Client: The target is a TfoX N-terminal domain-containing protein from Pseudomonadota.

Target sequence: MAKWRKVAPEEKQKLAERLRAALAGRRGVTEKKMFGGICFLLRDNMLCGTGSGNFLFRVGKEAHAAAVKRRGAKAMVHNGRRMEGFIWVDPAACDARSLRSWLGLTLHYVGTLPPKKQR

Starting nanobody sequence: EVQLLESGGGLVQPGGSLRLSCAASGFTGWDDLMSWVRQAPGKGPEWVSGILIFAGSTYYADSVKGRFTISRDNSKNTLYLQMNSLRAEDTAVYYCAKYSWTPEGSKLEYRGQGTLVTVSS

Predicted complex (target, then binder):
């Protein structure tokens, strides 16, 4: 991918709705506006979200190496440093089955974290 | 409009400590990557440390690991850098910076005016 894809407001809403629908009914899940999109939290720990036309999943350091190799996955990088445990996923490479698989990874990892106090 | 104001710099002896503060205004403080970047005389900018505000995850350049600690107080919209075991090579102007994310990585959005740290005998 050469450039950040600009997306229409309706497309942003559709991506967030895919996550919301897949997380529906799960206790402890809340939403916050973040990264120009929506962030989903599990017991106040960041779980996943949308940003500028992509999904973001928190999978943890242990799962990172395998997760980053999945179709459409890309590491979160700052000044040449990989921020292990966070994966960008292209929605075009992420159908309903893949989305459930990504959610399984992030729910497993974030579910091991203690509830986070609001800071 | 986002504004970042650094403070806490000064003259300190090698081995000493300083705590830098970055007062932030004009944004929520929840959704961004915040970093400390330093620039020594005659050198280019060097990233020092970063924090993912929403996750609380912290990251450090190898040159400062174990000596520097980044933290935040979201109730005060303030970012901190605790610098211990300071060395002469830590002498620099320290900037607080806010980044946004792209698929290719992070992009600088805002930088403060900086605070000078001088580590000298």
């Amino acid at each position: 991918m050469a450039k950040w894809r600009k997306v229409a407001p309706e497309e942003k809403q559709k991506l967030a709705e895919r996550l919301r629908a897949a997380l529906a009914g799960r206790r402890g899940v809340t939403e916050k506006k973040m990264f120009g999109g929506i962030c989903f939290l599990l017991r106040d720990n960041m779980l996943c979200g949308t940003g500028s036309g992509n999904f973001l999943f928190r999978v943890g350091k242990e799962a990172h190496a395998a997760a980053v190799k999945r179709r459409g996955a890309k590491a979160m990088v700052h000044n040449g440093r990989r921020m292990e445990g966070f994966i960008w996923v292209d929605p075009a490479a992420c159908d309903a089955r893949s989305l459930r698989s990504w959610l399984g990874l992030t729910l497993h990892y974030v579910g091991t974290l203690p509830p986070k106090k609001q800071r | 409009e986002v504004q970042l104001l650094e403070s806490g710099g000064g003259l300190v002896q090698p081995g000493g400590s300083l705590r830098l503060s970055c007062a932030a205004s004009g944004f929520t403080g929840w959704d961004d990557l915040m970093s400390w970047v330093r620039q020594a005389p005659g050198k280019g900018p060097e990233w020092v440390s970063g924090i993912l505000i929403f996750a609380g995850s912290t990251y450090y350049a190898d040159s400062v690991k174990g000596r520097f600690t980044i933290s935040r107080d979201n109730s005060k919209n303030t970012l901190y850098l605790q610098m211990n075991s300071l060395r002469a090579e830590d002498t620099a102007v320290y900037y607080c910076a806010k980044y946004s994310w792209t698929p290719e990585g992070s992009k600088l959005e805002y930088r403060g005016q900086g605070t000078l740290v001088t580590v000298s005998s």

Consultant: Every structure and outcome here is a computed prediction, not a laboratory measurement.

Client: The first candidate changes S to P at binder position 106, numbering sequentially along each chain. S106 makes a backbone-to-backbone hydrogen bond with target V77, and both touches and hydrogen-bonds to target H78. Does the replacement favour or disfavour binding?

Consultant: It is predicted to disfavour binding, so the starting sequence remains the working design. No reliable pose emerges. Proline lacks both a hydroxyl and a backbone NH, so it probably cannot reproduce serine's hydrogen bonds.

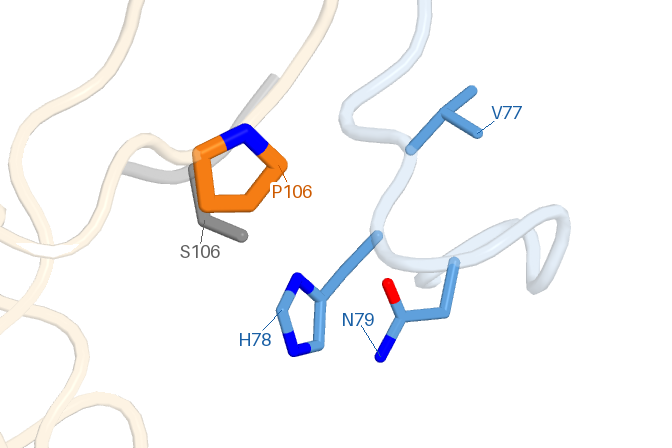
S to P at position 106 near target V77, H78 and N79, with the old side chain gray, the new one orange and target residues blue. These views use one predicted model apiece and draw its polar contacts as dashes; the text follows the consensus of the predictions, so the two can differ.

Client: Binder L52 rests against target F86. Does L to Y at position 52 enhance affinity?

Consultant: No, predicted affinity is diminished. The binder's placement is uncertain, but tyrosine's length and polar tip may suit this nonpolar contact poorly.

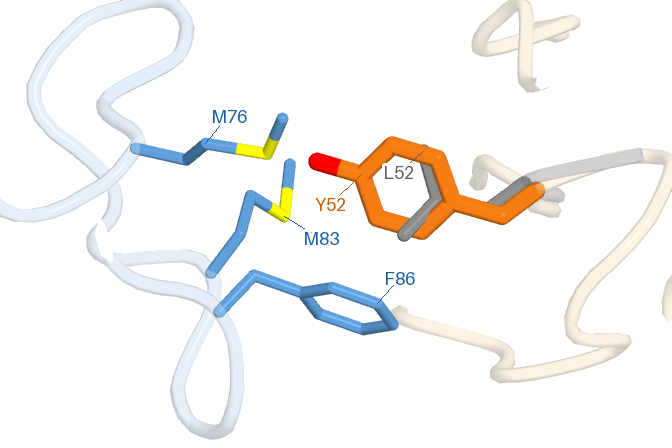
L to Y at position 52, beside target M76, M83 and F86.

Client: Binder Y99 lies against target H78. With Y to H at position 99, does the nanobody bind more tightly?

Consultant: No, modelled binding is weaker, with no dependable pose to inspect. The smaller, more polar ring may cover target H78 less well.

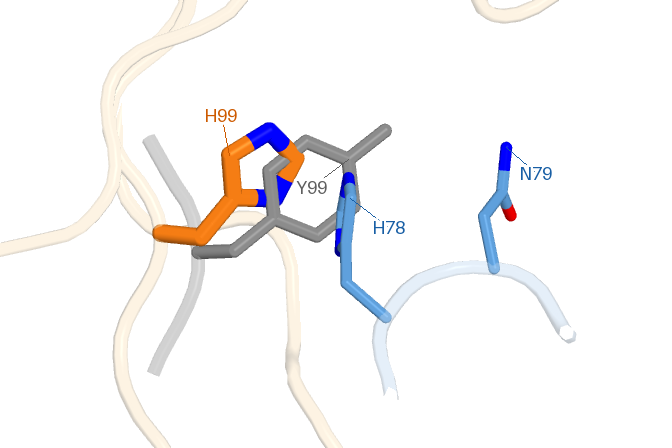
Y to H at position 99, with target H78 and N79.

Client: Could L to W at position 52, where leucine meets target F86, weaken the interaction?

Consultant: Yes, it is expected to weaken it. The new contacts cannot be assigned, though tryptophan's double ring may simply be too large for the space.

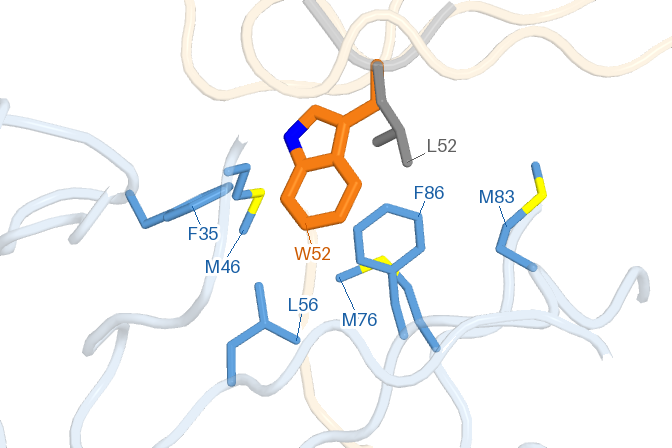
L to W at position 52, among target residues including M76, M83 and F86.

Client: S to Q at position 106 replaces the serine bonded to target V77 and H78. Does this candidate gain or lose affinity?

Consultant: It loses predicted affinity, and no clear binding arrangement appears. Glutamine can form hydrogen bonds, but its polar group probably reaches too far to stand in for serine's.

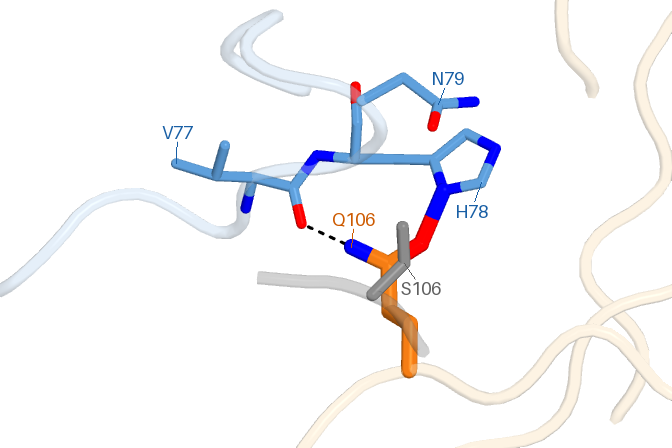
S to Q at position 106, near target V77, H78 and N79.

Client: How does S to G at position 106, at that same contact with target V77 and H78, rank against the working design?

Consultant: Below it in the predictions, again without a trustworthy pose. Glycine adds no bulk, so crowding alone cannot explain this position. Losing the hydroxyl or loosening the loop may be responsible.

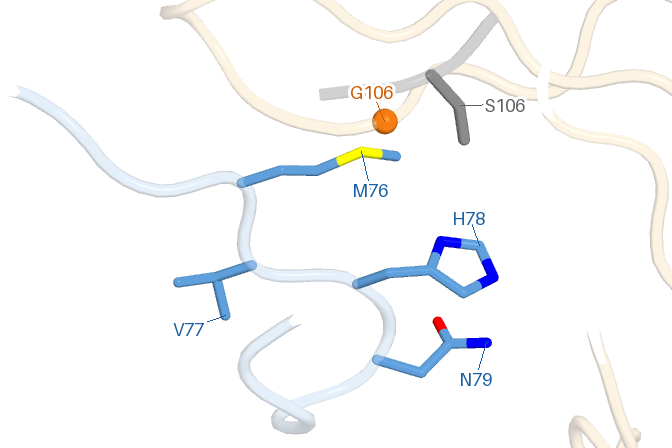
S to G at position 106, alongside target M76 through N79.

Client: Binder F54 touches target M34 and M46 and has a backbone hydrogen bond with target K116. Does F to W at position 54 favour binding or disfavour it?

Consultant: Neither, by prediction, so F54 stays. Tryptophan keeps the same contacts, and its larger ring apparently adds nothing useful.

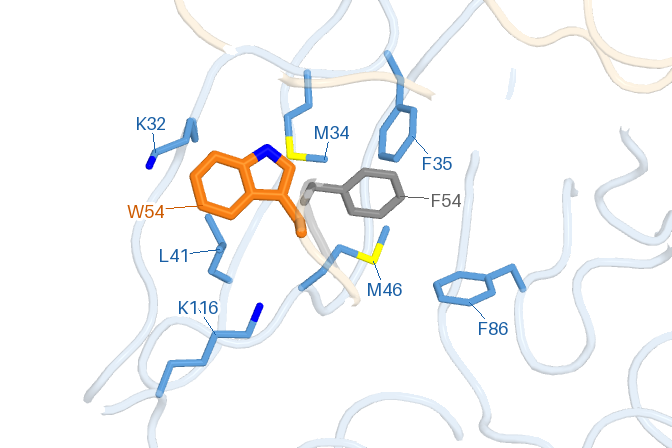
F to W at position 54, with target residues including M34, M46 and K116.

Client: Binder T102 only grazes target W4 and W88. Is affinity enhanced by T to N at position 102?

Consultant: No, computed affinity is comparable, and T102 is retained. Asparagine gains a backbone hydrogen bond with target W88, while binder W101 loses contact with target H78. The two changes may offset each other.

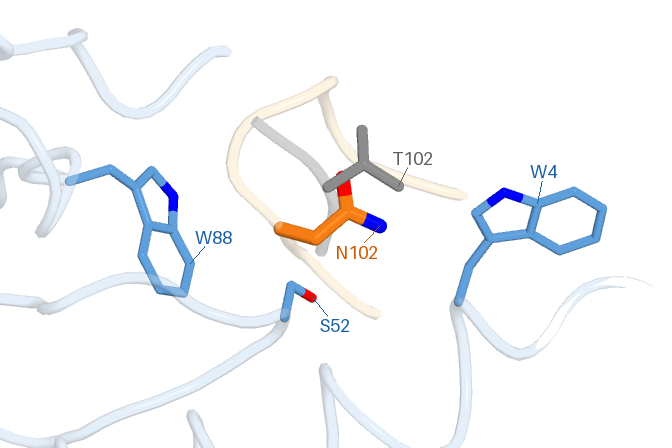
T to N at position 102, beside target W4, S52 and W88.

Client: Binder A55 sits against target F86 and has a backbone hydrogen bond with target K116. Does A to W at position 55 make binding tighter?

Consultant: No, binding is predicted to be weaker. The complex is too uncertain to read, but a site occupied by one methyl group may have no room for tryptophan.

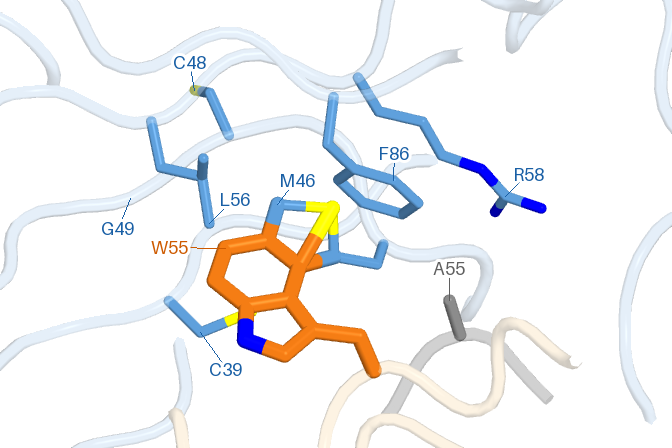
A to W at position 55, among target residues including M46, R58 and F86.

Client: F to L at position 54 removes the ring that meets target M34 and M46. Could that weaken the interaction?

Consultant: Unlikely; it is expected to stay similar, and the working design is unchanged. Leucine trades those methionine contacts for target C39 and keeps the backbone bond with target K116. An aromatic ring seems dispensable here.

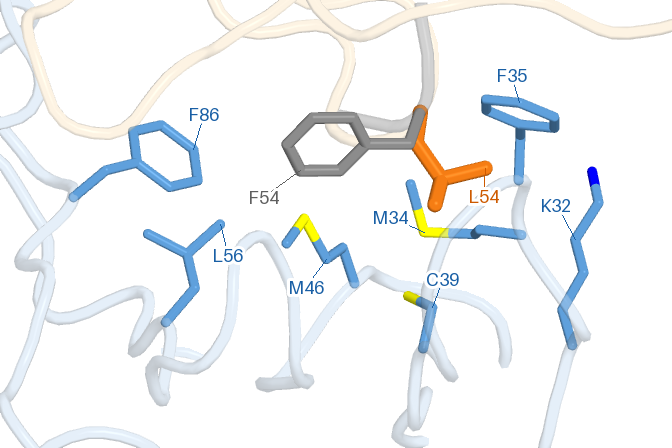
F to L at position 54, with target residues including M34, C39 and M46.

Client: Take A to N at position 55, where alanine contacts target F86 and K116. Is affinity gained or lost?

Consultant: Lost, according to the prediction, which offers no convincing pose. Asparagine is larger and more polar than alanine, and either property could be costly beside target F86.

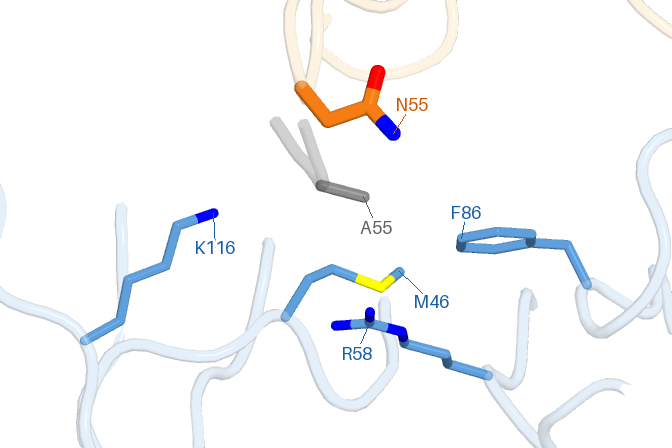
A to N at position 55, near target M46, R58, F86 and K116.

Client: Where does L to F at position 52 rank, given leucine's contact with target F86?

Consultant: Level with the working design in predicted binding, so L52 stays. Phenylalanine reaches target M76 and M83 as well as F86, and binder K65 is no longer near the like-charged target R81, yet no benefit follows. Since this ring is tolerated, the hydroxyl is the likely trouble with tyrosine.

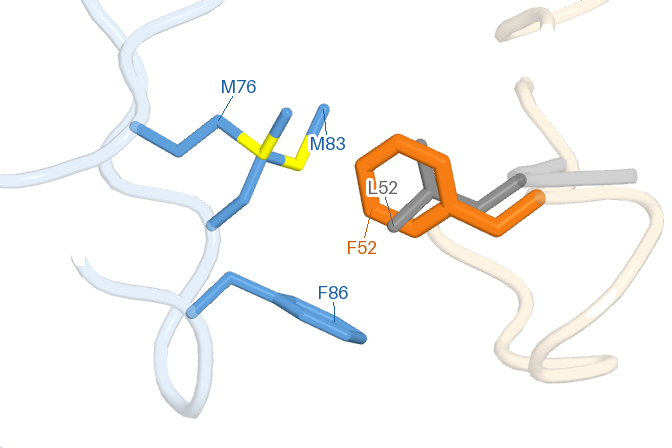
L to F at position 52, beside target M76, M83 and F86.

Client: Binder T28, in the CDR1 loop, has no consistent contact with the target. Is T to I at position 28 favourable or unfavourable for binding?

Consultant: It is predicted to be favourable, and I28 joins the working design. Isoleucine itself only brushes target F35. However, binder F27 now lies against that residue, and binder W30 touches target T50 and hydrogen-bonds to its backbone. Binder K65 also moves away from target R81. The benefit may be indirect, with isoleucine helping the loop present its aromatic neighbours.

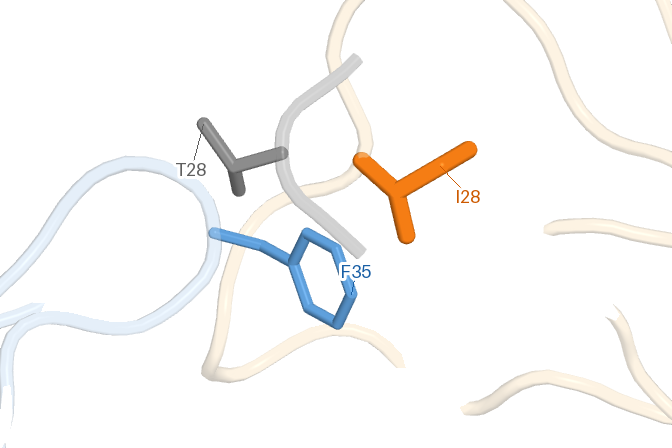
T to I at position 28 near target F35, with the old binder laid onto the new pose.

Client: In this working design, A55 touches target M46 and F86. Does A to G at position 55 give enhanced affinity?

Consultant: No, modelled affinity is diminished. Glycine only skims target M46 and K116 and loses the F86 contact. Together with the tryptophan and asparagine candidates, this suggests a small nonpolar space that a methyl group fills well.

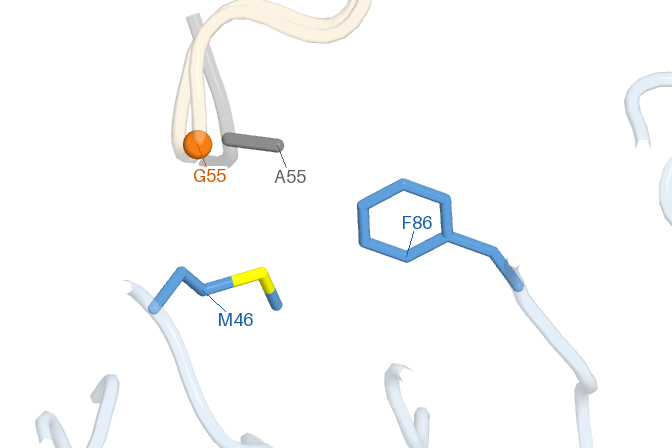
A to G at position 55, with target M46 and F86.

Client: Binder S106 still hydrogen-bonds to target V77 and H78. Does S to H at position 106 tighten binding?

Consultant: No, predicted binding is far weaker, and the binder cannot be placed with confidence. A bulky ring probably cannot match the close geometry of serine's hydroxyl.

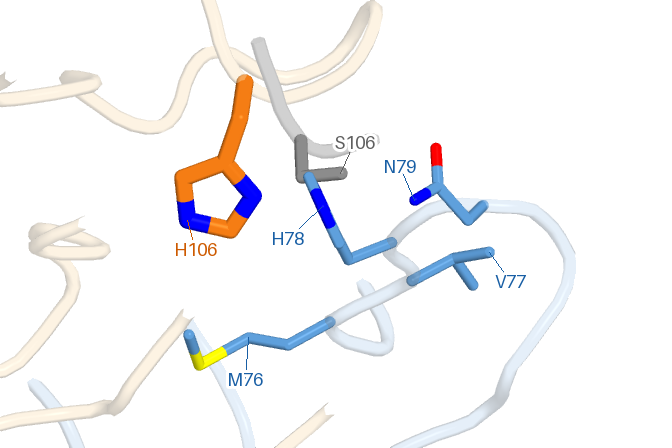
S to H at position 106, alongside target M76 through N79.

Client: Binder F54 now rests only on target M46. Could F to I at position 54 weaken the interaction?

Consultant: Unlikely; it is predicted to strengthen it greatly, and I54 is carried forward. Isoleucine contacts target K32, M34, C39 and M46, with a backbone hydrogen bond to K116. Binder W30 also gains target I38. Leucine and tryptophan make little difference, so isoleucine's branching near the backbone may fit especially well. Those candidates lack I28, though, so the comparison is imperfect.

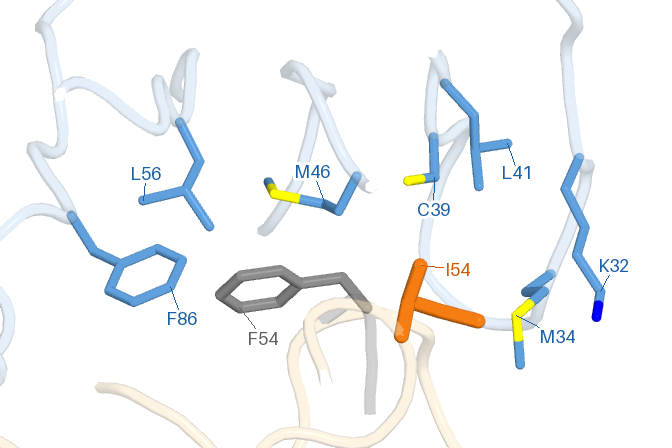
F to I at position 54, among target residues including K32, M34, C39 and M46.

Client: Binder W101, in CDR3, lies against target W4, M76, V77, H78, M83 and W88. Does W to F at position 101 gain or lose affinity?

Consultant: It gains predicted affinity, so F101 enters the working design. Phenylalanine keeps all those contacts except W4 and adds a backbone hydrogen bond with target S52. Binder P103 picks up target N54 and W88, binder L52 shifts from target M76 to M83, and binder D31 loses target W88. The smaller ring may let the loop settle more closely.

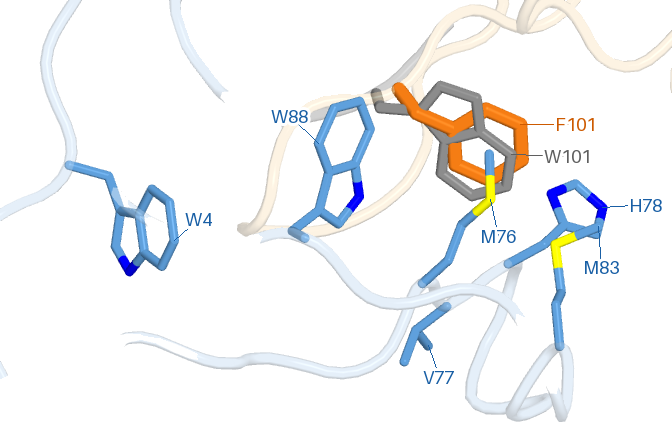
W to F at position 101, with target W4, M76, V77, H78, M83 and W88.

Client: Binder P103 touches target W4, N54 and W88. How should P to D at position 103 be ranked?

Consultant: Far below the working design in computed binding. Aspartate touches only target S52. Contacts also disappear between binder W30 and target G37, binder L52 and target M83, and binder A55 and target M46. Proline probably both shapes the loop and suits the target's tryptophans better than a charged group does.

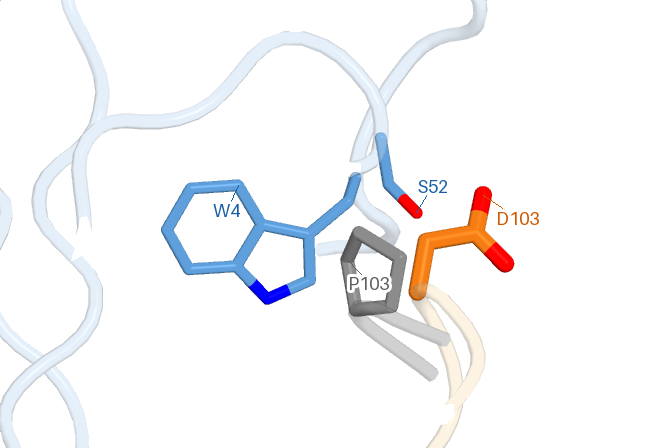
P to D at position 103 near target W4 and S52, with the old binder laid onto the new pose.

Client: Binder F101 contacts target M76, V77, H78, M83 and W88, with a backbone bond to S52. Does F to Y at position 101 favour or disfavour binding?

Consultant: It is predicted to disfavour binding strongly. Tyrosine loses target W88 and the S52 bond. Binder W30, L52 and I54 lose target I38, M83 and M34 respectively, although L52 regains target M76 and binder A55 bonds with target K116. The added hydroxyl is probably hard to accommodate in this largely nonpolar site.

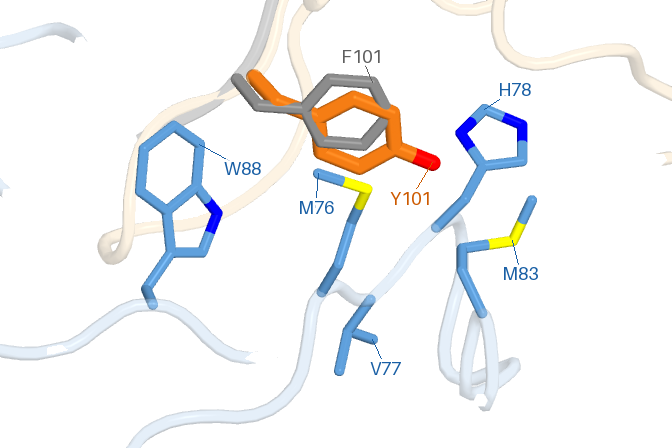
F to Y at position 101, with target M76, V77, H78, M83 and W88.

Client: Which candidate ranks best overall?

Consultant: The one combining T to I at position 28, F to I at position 54 and W to F at position 101. Its predicted binding is far better than the starting design's, and its interface is modelled with confidence.

Its sequence: EVQLLESGGGLVQPGGSLRLSCAASGFIGWDDLMSWVRQAPGKGPEWVSGILIIAGSTYYADSVKGRFTISRDNSKNTLYLQMNSLRAEDTAVYYCAKYSFTPEGSKLEYRGQGTLVTVSS

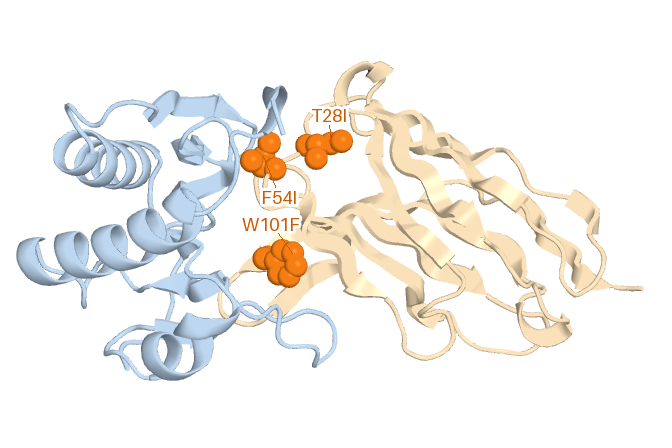
The whole final complex, with the target pale blue, the binder pale orange and the replaced side chains I28, I54 and F101 as orange spheres.

Client: What does this target want from a binder?

Consultant: The predictions favour closely fitted nonpolar side chains. In CDR1, binder W30 covers a broad target patch including M34, I38, M46 and T50, while binder F27 meets target F35, apparently helped by isoleucine at 28. In CDR2, they favour isoleucine at 54 against target M34 and M46, alanine at 55, and leucine or phenylalanine at 52 against target F86. In CDR3, they favour phenylalanine at 101 and proline at 103, both against target W88.

Target H78 is another focus, surrounded by binder L33, W47, Y99, F101 and S106. Serine at 106 outranks every alternative tried, and tyrosine at 99 outranks histidine. Binder E104 also forms a salt bridge with target K74, but its importance, like that of binder F27, W30, L33 and W47, is inferred from contacts alone.

The predictions argue against tyrosine at 52 or 101, tryptophan at 52 or 55, asparagine at 55, aspartate at 103, and glycine at 55 or 106. Fit appears to matter more than size, and a single added hydroxyl can be enough to spoil it.